A minibinder against a NO VEIN C-terminal domain protein

The starting design is a 68-residue minibinder that lays its β-sheet against a largely helical patch of the target, a Protein NO VEIN C-terminal domain-containing protein from Morganellaceae.

Target: MNNIKKKGYHREHIYPNESFVQESIEKHFISKGFDIENKPNVDLSCVHPESRESWMIEAKGQSKSIGVDFKTAIGQIIFRMDNDDYKYGIAVPNTKQYLAQINKVPDLVIERLRLVFFVVSEDGSVSTLN

Starting design: DDDEEEKVFEKQLGDRILVVYLNKRPSEGLFKVLVYIEKDGKVLESYIIRIPIPKFNEELSAFLEELQ

Backbone model:
């Protein structure tokens, strides 16, 4: 199933562009049995029909302004944290620049926000850092 | 604010390179360590691990041996 929806509606996605990251994280959750939800203003919202495990995830790609983009993703996901039944994540390319940004987030903040970081590799595979 | 990451280890593993960075400002009694496996300038695998300061050498060495 190809449920690719991208900001700016571009269909070509080359690692590490945001569209590649978005497609990869969507495929990752679909492969685990999640159904995509149609929710406005979030890059990915999905729910597992049996367990009811639910996620909202923001995706960012590689750009000239990685630090700004990462902080923007943090702000975007925080504005979605209005439902205790959801898990919240940020998906970024598996690059040293993004890993360094994630490493700067204090562990207390990650714990209190229950924030999960996903990294997407060039082959489309997705890993969870915490 | 002072985010000082220093490369502290690098080793060629065939066609790949294992690279380790350390954040010199520990948090909560832990070093936060970035570990990468790279090929042709691209990151293939990455890890953030947290190591108690007094066990740094022992635990880092153990982790790296499992990757190799």
């Amino acid at each position: 199933m190809n449920n690719i929806k991208k900001k700016g509606y571009h269909r070509e996605h080359i690692y590490p562009n945001e569209s590649f990251v978005q497609e990869s994280i969507e495929k990752h959750f679909i492969s685990k049995g999640f159904d995509i939800e149609n929710k406005p203003n979030v890059d990915l919202s999905c729910v597992h029909p049996e367990s009811r495990e639910s996620w909202m995830i923001e995706a960012k790609g590689q750009s000239k302004s990685i630090g700004v983009d990462f902080k923007t993703a943090i702000g975007q996901i925080i504005f979605r944290m209005d439902n205790d039944d959801y898990k919240y994540g940020i998906a970024v390319p598996n690059t040293k620049q993004y890993l360094a940004q994630i490493n700067k987030v204090p562990d207390l903040v990650i714990e209190r926000l229950r924030l999960v970081f996903f990294v997407v590799s060039e082959d489309g595979s997705v890993s969870t850092l915490n | 604010d002072d985010d000082e990451e220093e490369k502290v280890f690098e080793k060629q593993l065939g066609d790949r390179i294992l690279v380790v960075y350390l954040n010199k400002r520990p948090s909560e009694g832990l070093f936060k360590v970035l570990v990468y496996i790279e090929k042709d300038g691209k990151v293939l695998e990455s890890y953030i691990i947290r190591i108690p300061i007094p066990k740094f050498n022992e635990e880092l060495s153990a982790f790296l041996e499992e990757l190799q």

The binder's third strand sets Leu34 and Tyr36 on target Leu99, flanked by salt bridges from Lys32 to target Asp107 and from Glu38 to target Lys96. The fourth strand runs alongside, with Ser46 and Ile48 also reaching Leu99. Every residue numbered 94 or above belongs to the target. All structures and outcomes here are computed, not measured. Each mutant is built on and compared with the baseline, the best design so far.

1. Predicted binding strength for L34M is lower than for the baseline. Leu34 rests against target Leu99 and Asn103, and with methionine the binder cannot be placed reliably. The branched leucine probably fits this spot better than a longer, more flexible chain.

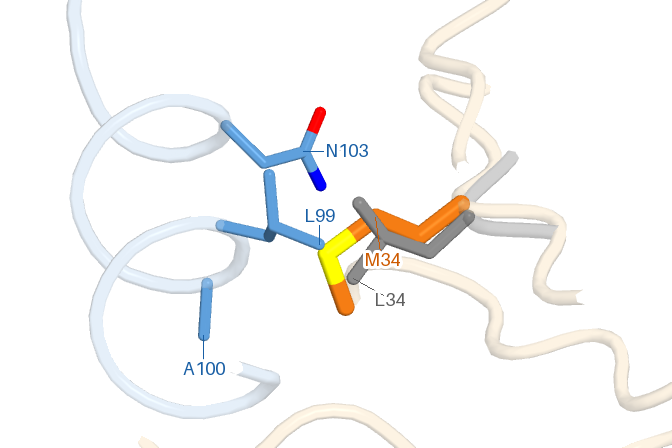
L34M beside target Leu99, Ala100 and Asn103, with the old side chain gray, the new one orange and target residues blue. Each close-up shows one of several predicted models, with close polar atoms joined by dashes; the discussion ignores those that don't recur across predictions.

2. Next is D3Y/Y36E/I48L, modelled as a far looser binder. Asp3 has no stable contact, but Tyr36 covers target Lys96 and Leu99, and Ile48 meets Leu99, Ile102 and Asn103. The mutant has no dependable pose. Trading an aromatic ring for a carboxylate beside Leu99 is a plausible cause, though the replacements cannot be separated.

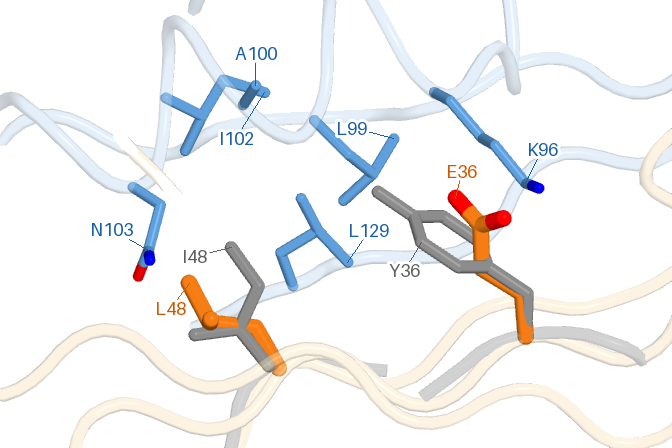
Y36E and I48L overlaid on the baseline pose, near target Lys96, Leu99, Ile102 and Asn103.

3. K32E amounts to a large predicted setback. Lys32 hydrogen-bonds to the backbone of target Asn103 and Val105 and pairs with Asp107. Glutamate cannot donate those bonds and would face a like charge, which probably explains why no convincing complex emerges.

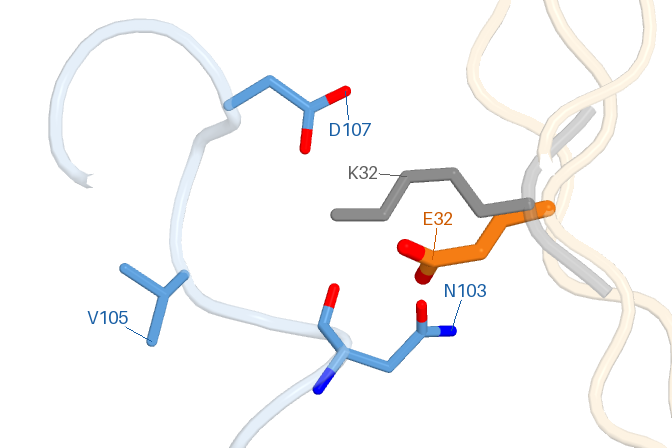
K32E overlaid on the baseline pose, with target Asn103, Val105 and Asp107.

4. The S27Y mutant is expected to associate far more readily than the baseline. Ser27 sits in a loop with no lasting contact, whereas tyrosine lies against target Asp107, Leu108 and Glu111 and hydrogen-bonds to Glu111. The ring seems to reach surface that serine cannot. Elsewhere, binder Glu5 meets Lys104, Asn23 bonds to the Asn103 backbone, and Ile48 leaves its old partners. This becomes the baseline.

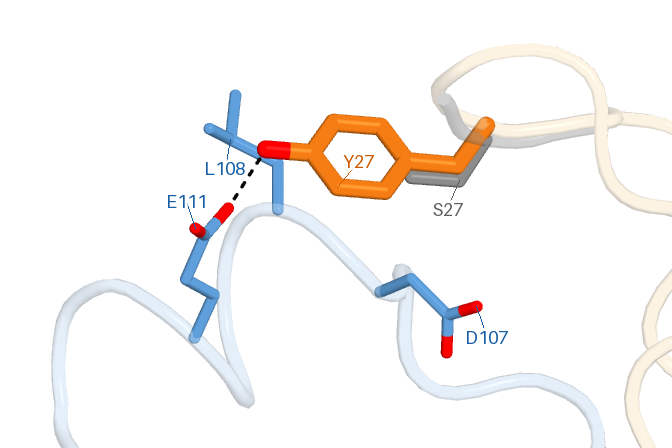
S27Y with target Asp107, Leu108 and Glu111, the old binder overlaid on the new pose.

5. For Y21L/N23L, the computed consequence for complex formation is a large loss. On the second strand, Tyr21 only grazes target Asn103, and Leu21 makes no persistent contact. Leu23 loses the asparagine's hydrogen bond to the Asn103 backbone, which looks the likelier cost, even though binder Ile48 regains contact with Asn103.

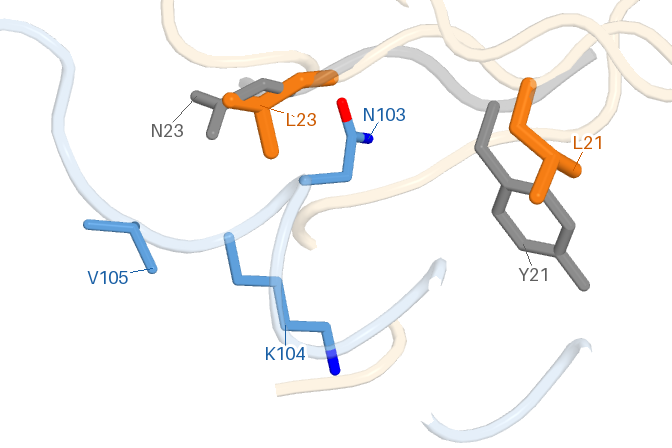
Y21L and N23L near target Asn103, Lys104 and Val105.

6. Grafting E5L/K32H/I48L onto the baseline greatly loosens its predicted grip, leaving no reliable pose. In the baseline, Glu5 hydrogen-bonds to target Asn103, and Ile48 now lies against Leu129 and Asn130. Histidine, shorter and mostly neutral, is unlikely to reproduce Lys32's backbone bonds and salt bridge, but either leucine may also contribute.

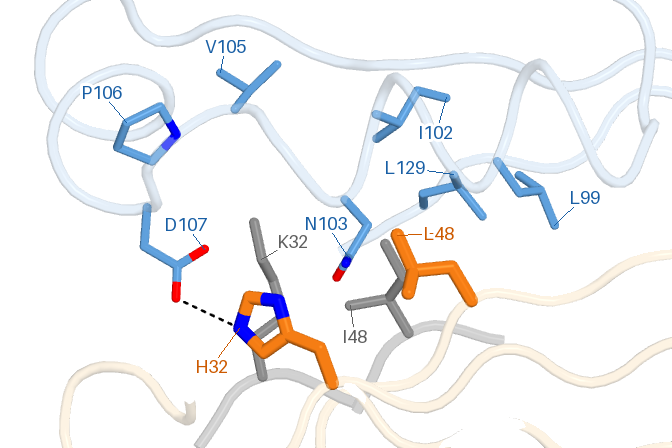
K32H and I48L with target Leu99, Asn103, Val105, Asp107 and Leu129.

7. Modelled binding strength for V20A/Y21I seems level with the baseline. Neither valine nor alanine at position 20 engages the target, and isoleucine at 21 brushes target Asn103 much as tyrosine does. These second-strand side chains appear peripheral, and the baseline stays as it is.

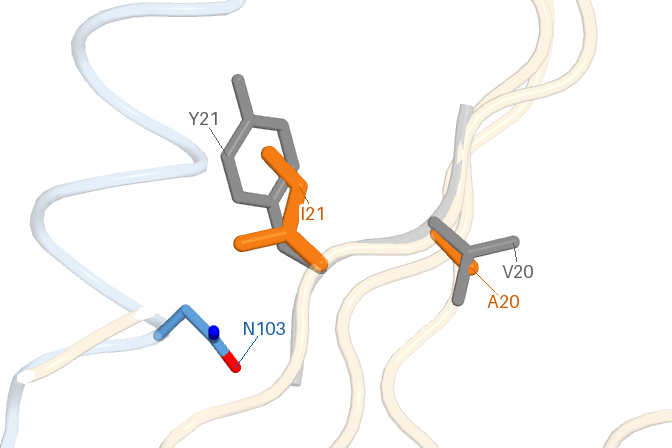
V20A and Y21I near target Asn103.

8. With E4R/K42S/S46R, the result is predicted to be a far looser binder, and its placement is uncertain. The replacements remove the binder's half of two salt bridges, Glu4 to target Lys104 and Lys42 to target Glu122. They also put a bulky cation where Ser46 hydrogen-bonds to Asn94 and touches Leu99. Both charge mismatch and crowding are plausible.

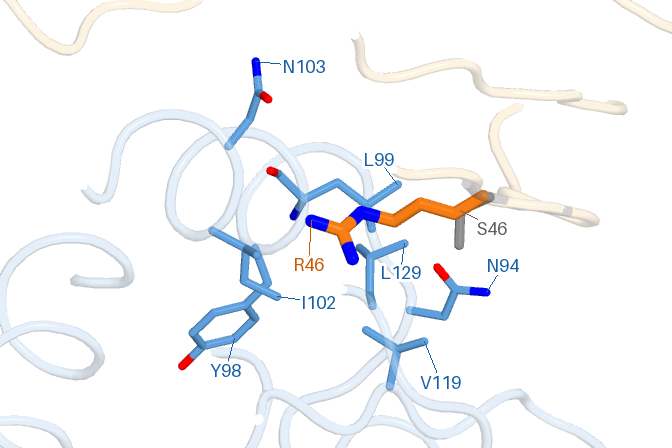
S46R overlaid on the baseline pose, among target Asn94, Leu99, Val119 and Leu129.

9. K32R comes out as a large setback in the prediction. Arginine keeps the charge, but exchanges lysine's bonds to target Asn103, Val105 and Asp107 for a hydrogen bond to the Lys104 backbone. The pose shifts, and binder Asn23 and Tyr27 lose their hydrogen bonds. The site apparently needs lysine's compact ammonium group as well as its charge.

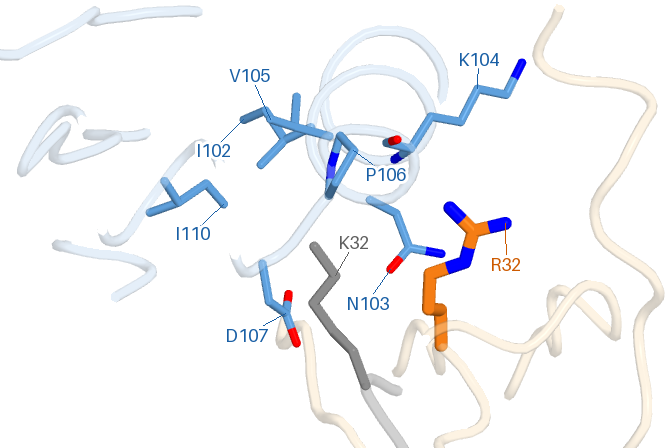
K32R with target Asn103, Lys104, Val105 and Asp107.

10. The E5Q/E28K mutant is computed to associate more readily than the baseline. On the first strand, Gln5 keeps the contacts with target Asn103 and Lys104 and adds Ala100. In the loop, Glu28 sits near the like charge of target Glu111, and lysine turns that into a salt bridge. Either change could account for the gain, and both are carried forward.

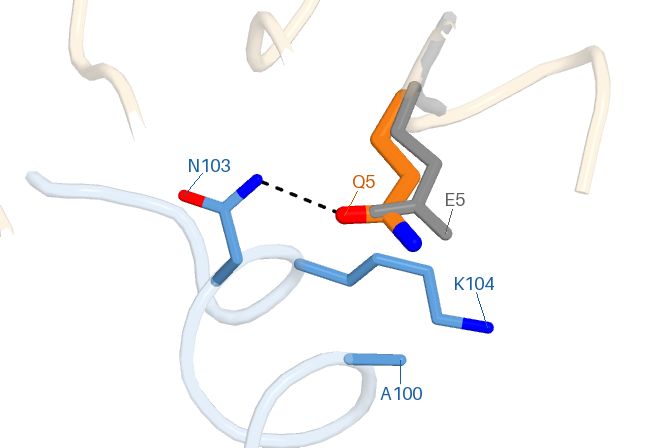
E5Q beside target Ala100, Asn103 and Lys104.

11. The expected effect of E4Y/S46L on complex formation is a large loss. Tyr4 still leans on target Lys104. Leu46 reaches Val119 and Leu129 but gives up serine's hydrogen bond to Asn94, while binder Tyr36 comes off Leu99 and Val43 off Thr95 and Lys96. The larger side chain may gain its contacts by lifting its neighbours away.

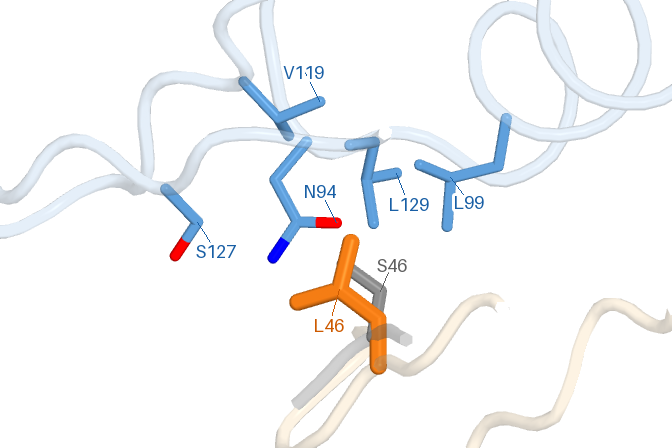
S46L among target Asn94, Leu99, Val119 and Leu129.

12. Adding Q5R/N23D/V43L sharply weakens the modelled grip. Leu43 keeps valine's partners, but Arg5 and Asp23 only skim target Asn103, where their predecessors form hydrogen bonds. Binder Lys32 also trades its bond to that residue's backbone for one to the side chain. The damage seems to centre on this polar network.

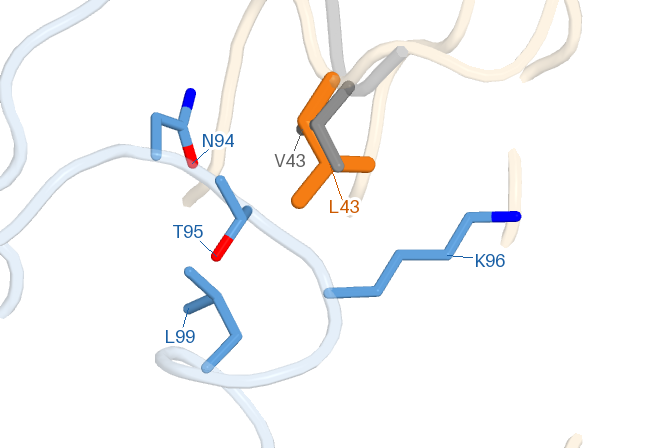
V43L with target Asn94, Thr95, Lys96 and Leu99.

13. Predicted binding strength for L22Q/N23H/E38Q is far below the baseline's. Position 22 remains marginal to the interface. His23 rests on target Lys104 instead of bonding to the Asn103 backbone, and neutral Gln38 loses the salt bridge to Lys96. Either lost interaction could explain the drop.

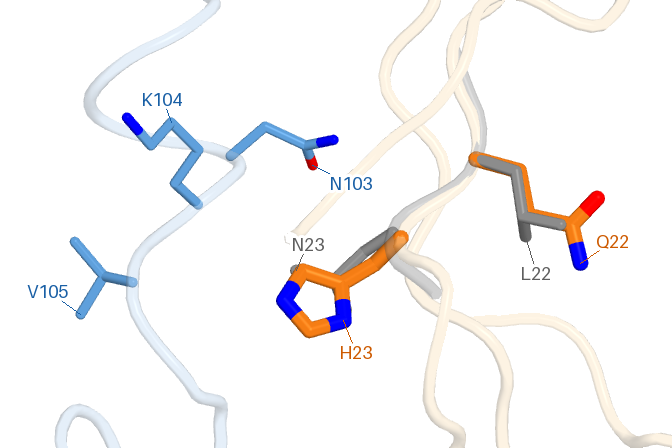
L22Q and N23H near target Asn103, Lys104 and Val105.

14. Next comes E4I/Y21I/E66S, modelled as a tighter binder. Ile4 lies against target Lys104 as glutamate does, Ile21 still only grazes Asn103, and position 66, in the binder's helix, has no regular contact. Binder Gln5 gains a hydrogen bond to the Ala100 backbone, but the contacts do not reveal which replacement helps. All three enter the baseline.

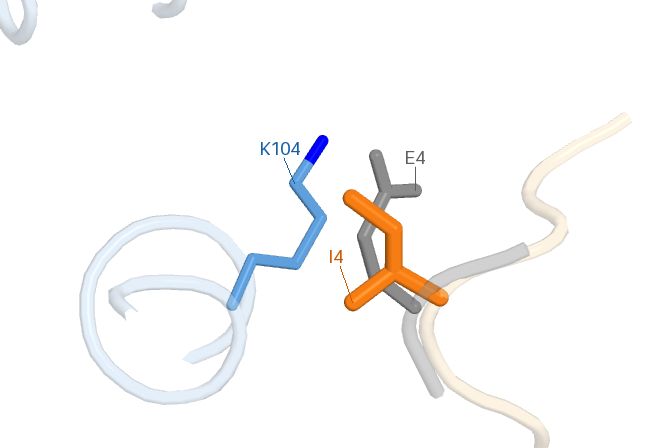
E4I beside target Lys104.

15. E38D registers as a large computed setback. Glu38 lies along target Lys96 and forms a salt bridge with it, while the aspartate mutant finds no settled pose. The charge is the same but the chain is one methylene shorter, so reach is probably what matters.

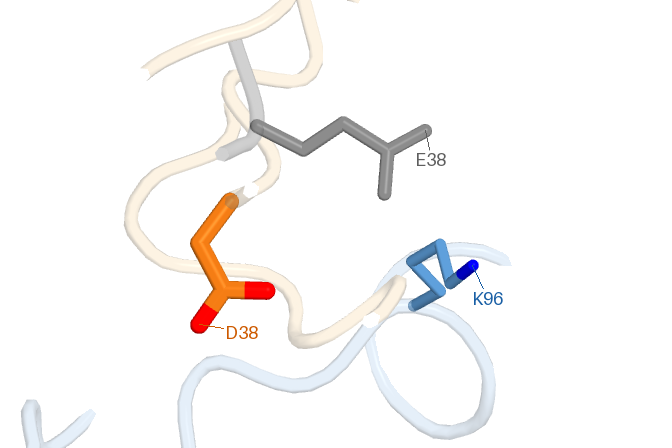
E38D overlaid on the baseline pose, with target Lys96.

16. The Y27F/L34I/Y36F mutant is predicted to associate less readily than the baseline. All three side chains keep their packing partners, but Phe27 lacks the hydroxyl that bonds to target Glu111. That is the visible loss, although subtler changes in fit around Leu99 may contribute.

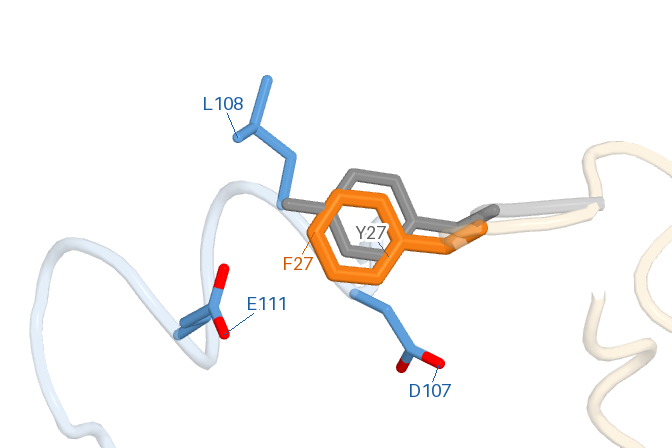
Y27F with target Asp107, Leu108 and Glu111.

17. K28A makes no real difference to modelled complex formation. Alanine gives up the salt bridge to target Glu111, so that pairing seems dispensable. The gain in mutant 10 may therefore owe more to Gln5, or to removing the repulsive Glu28. The baseline keeps Lys28.

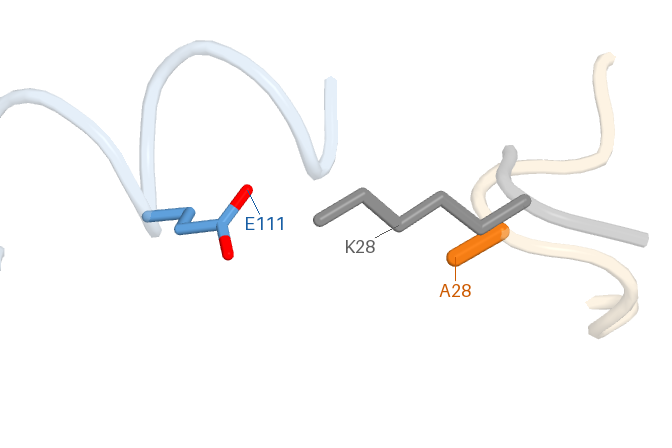
K28A near target Glu111.

18. Putting V20A/P54D on the baseline leaves its predicted grip about the same. Neither strand position 20 nor loop position 54 holds a contact with the target, before or after. A backbone hydrogen bond appears between binder Ile21 and target Asn103 without evident benefit, and neither replacement is kept.

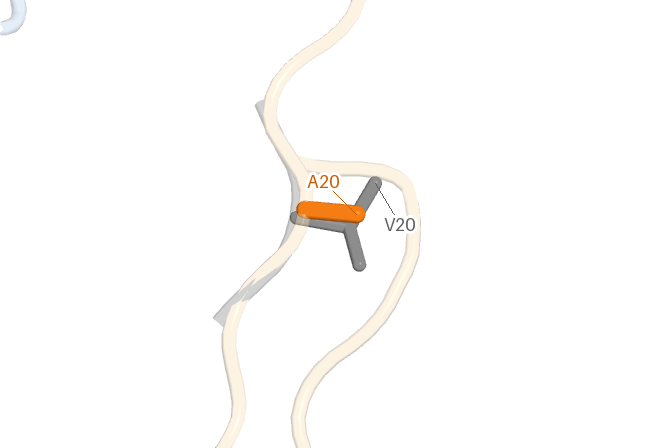
V20A, with no target residue close enough to be drawn.

19. Expected binding strength for E38D/V43E is far lower than for the baseline, and no trustworthy pose results. Val43 nestles against target Asn94, Thr95, Lys96 and Leu99, where a carboxylate might be hard to accommodate. However, shortening Glu38, the partner of Lys96, is already very damaging alone, so this says little about V43E itself.

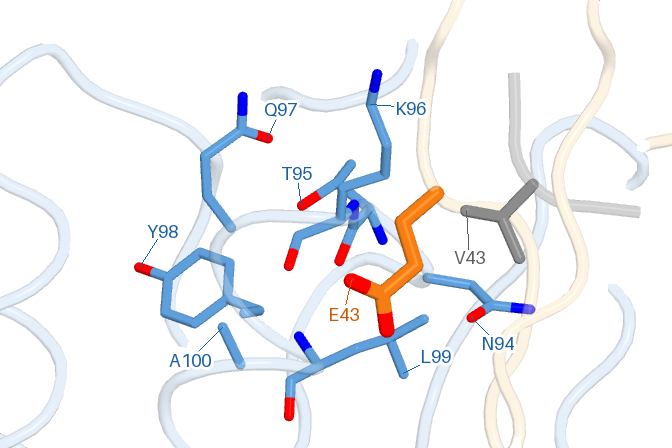
V43E overlaid on the baseline pose, among target Asn94, Thr95, Lys96 and Leu99.

The best design overall is mutant 14, which carries E4I/E5Q/Y21I/S27Y/E28K/E66S relative to the start. It is predicted to bind far better than the starting design, with a confidently modelled interface.

Final design: DDDIQEKVFEKQLGDRILVVILNKRPYKGLFKVLVYIEKDGKVLESYIIRIPIPKFNEELSAFLESLQ

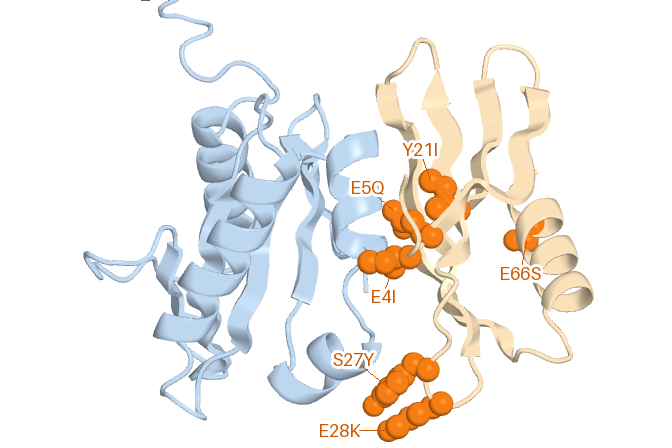
The final complex, with the target pale blue, the binder pale orange and side chains that differ from the start as orange spheres.

Against this target, the predictions favor a binder with tyrosine at 27 to cover target Asp107, Leu108 and Glu111, lysine at 32 to engage Asp107 and the nearby backbone, leucine at 34 against Leu99, and glutamate at 38 to reach Lys96. Single replacements support each of these. Combined replacements suggest, less firmly, keeping the amides of Gln5 and Asn23 around target Asn103, an aromatic ring at 36, and a small hydrogen-bonding side chain at 46 beside target Asn94.

Binder positions 20, 21 and 54 appear tolerant, and 28 accepts lysine or alanine, though an acid there faces target Glu111. The predictions argue against reversing the charge at 32 and, more tentatively, against adding bulk at 46. They also warn against assuming that a conservative replacement is safe: K32R, L34M and E38D each keep the side chain's chemical class and still lose predicted binding, probably because length and shape count as well.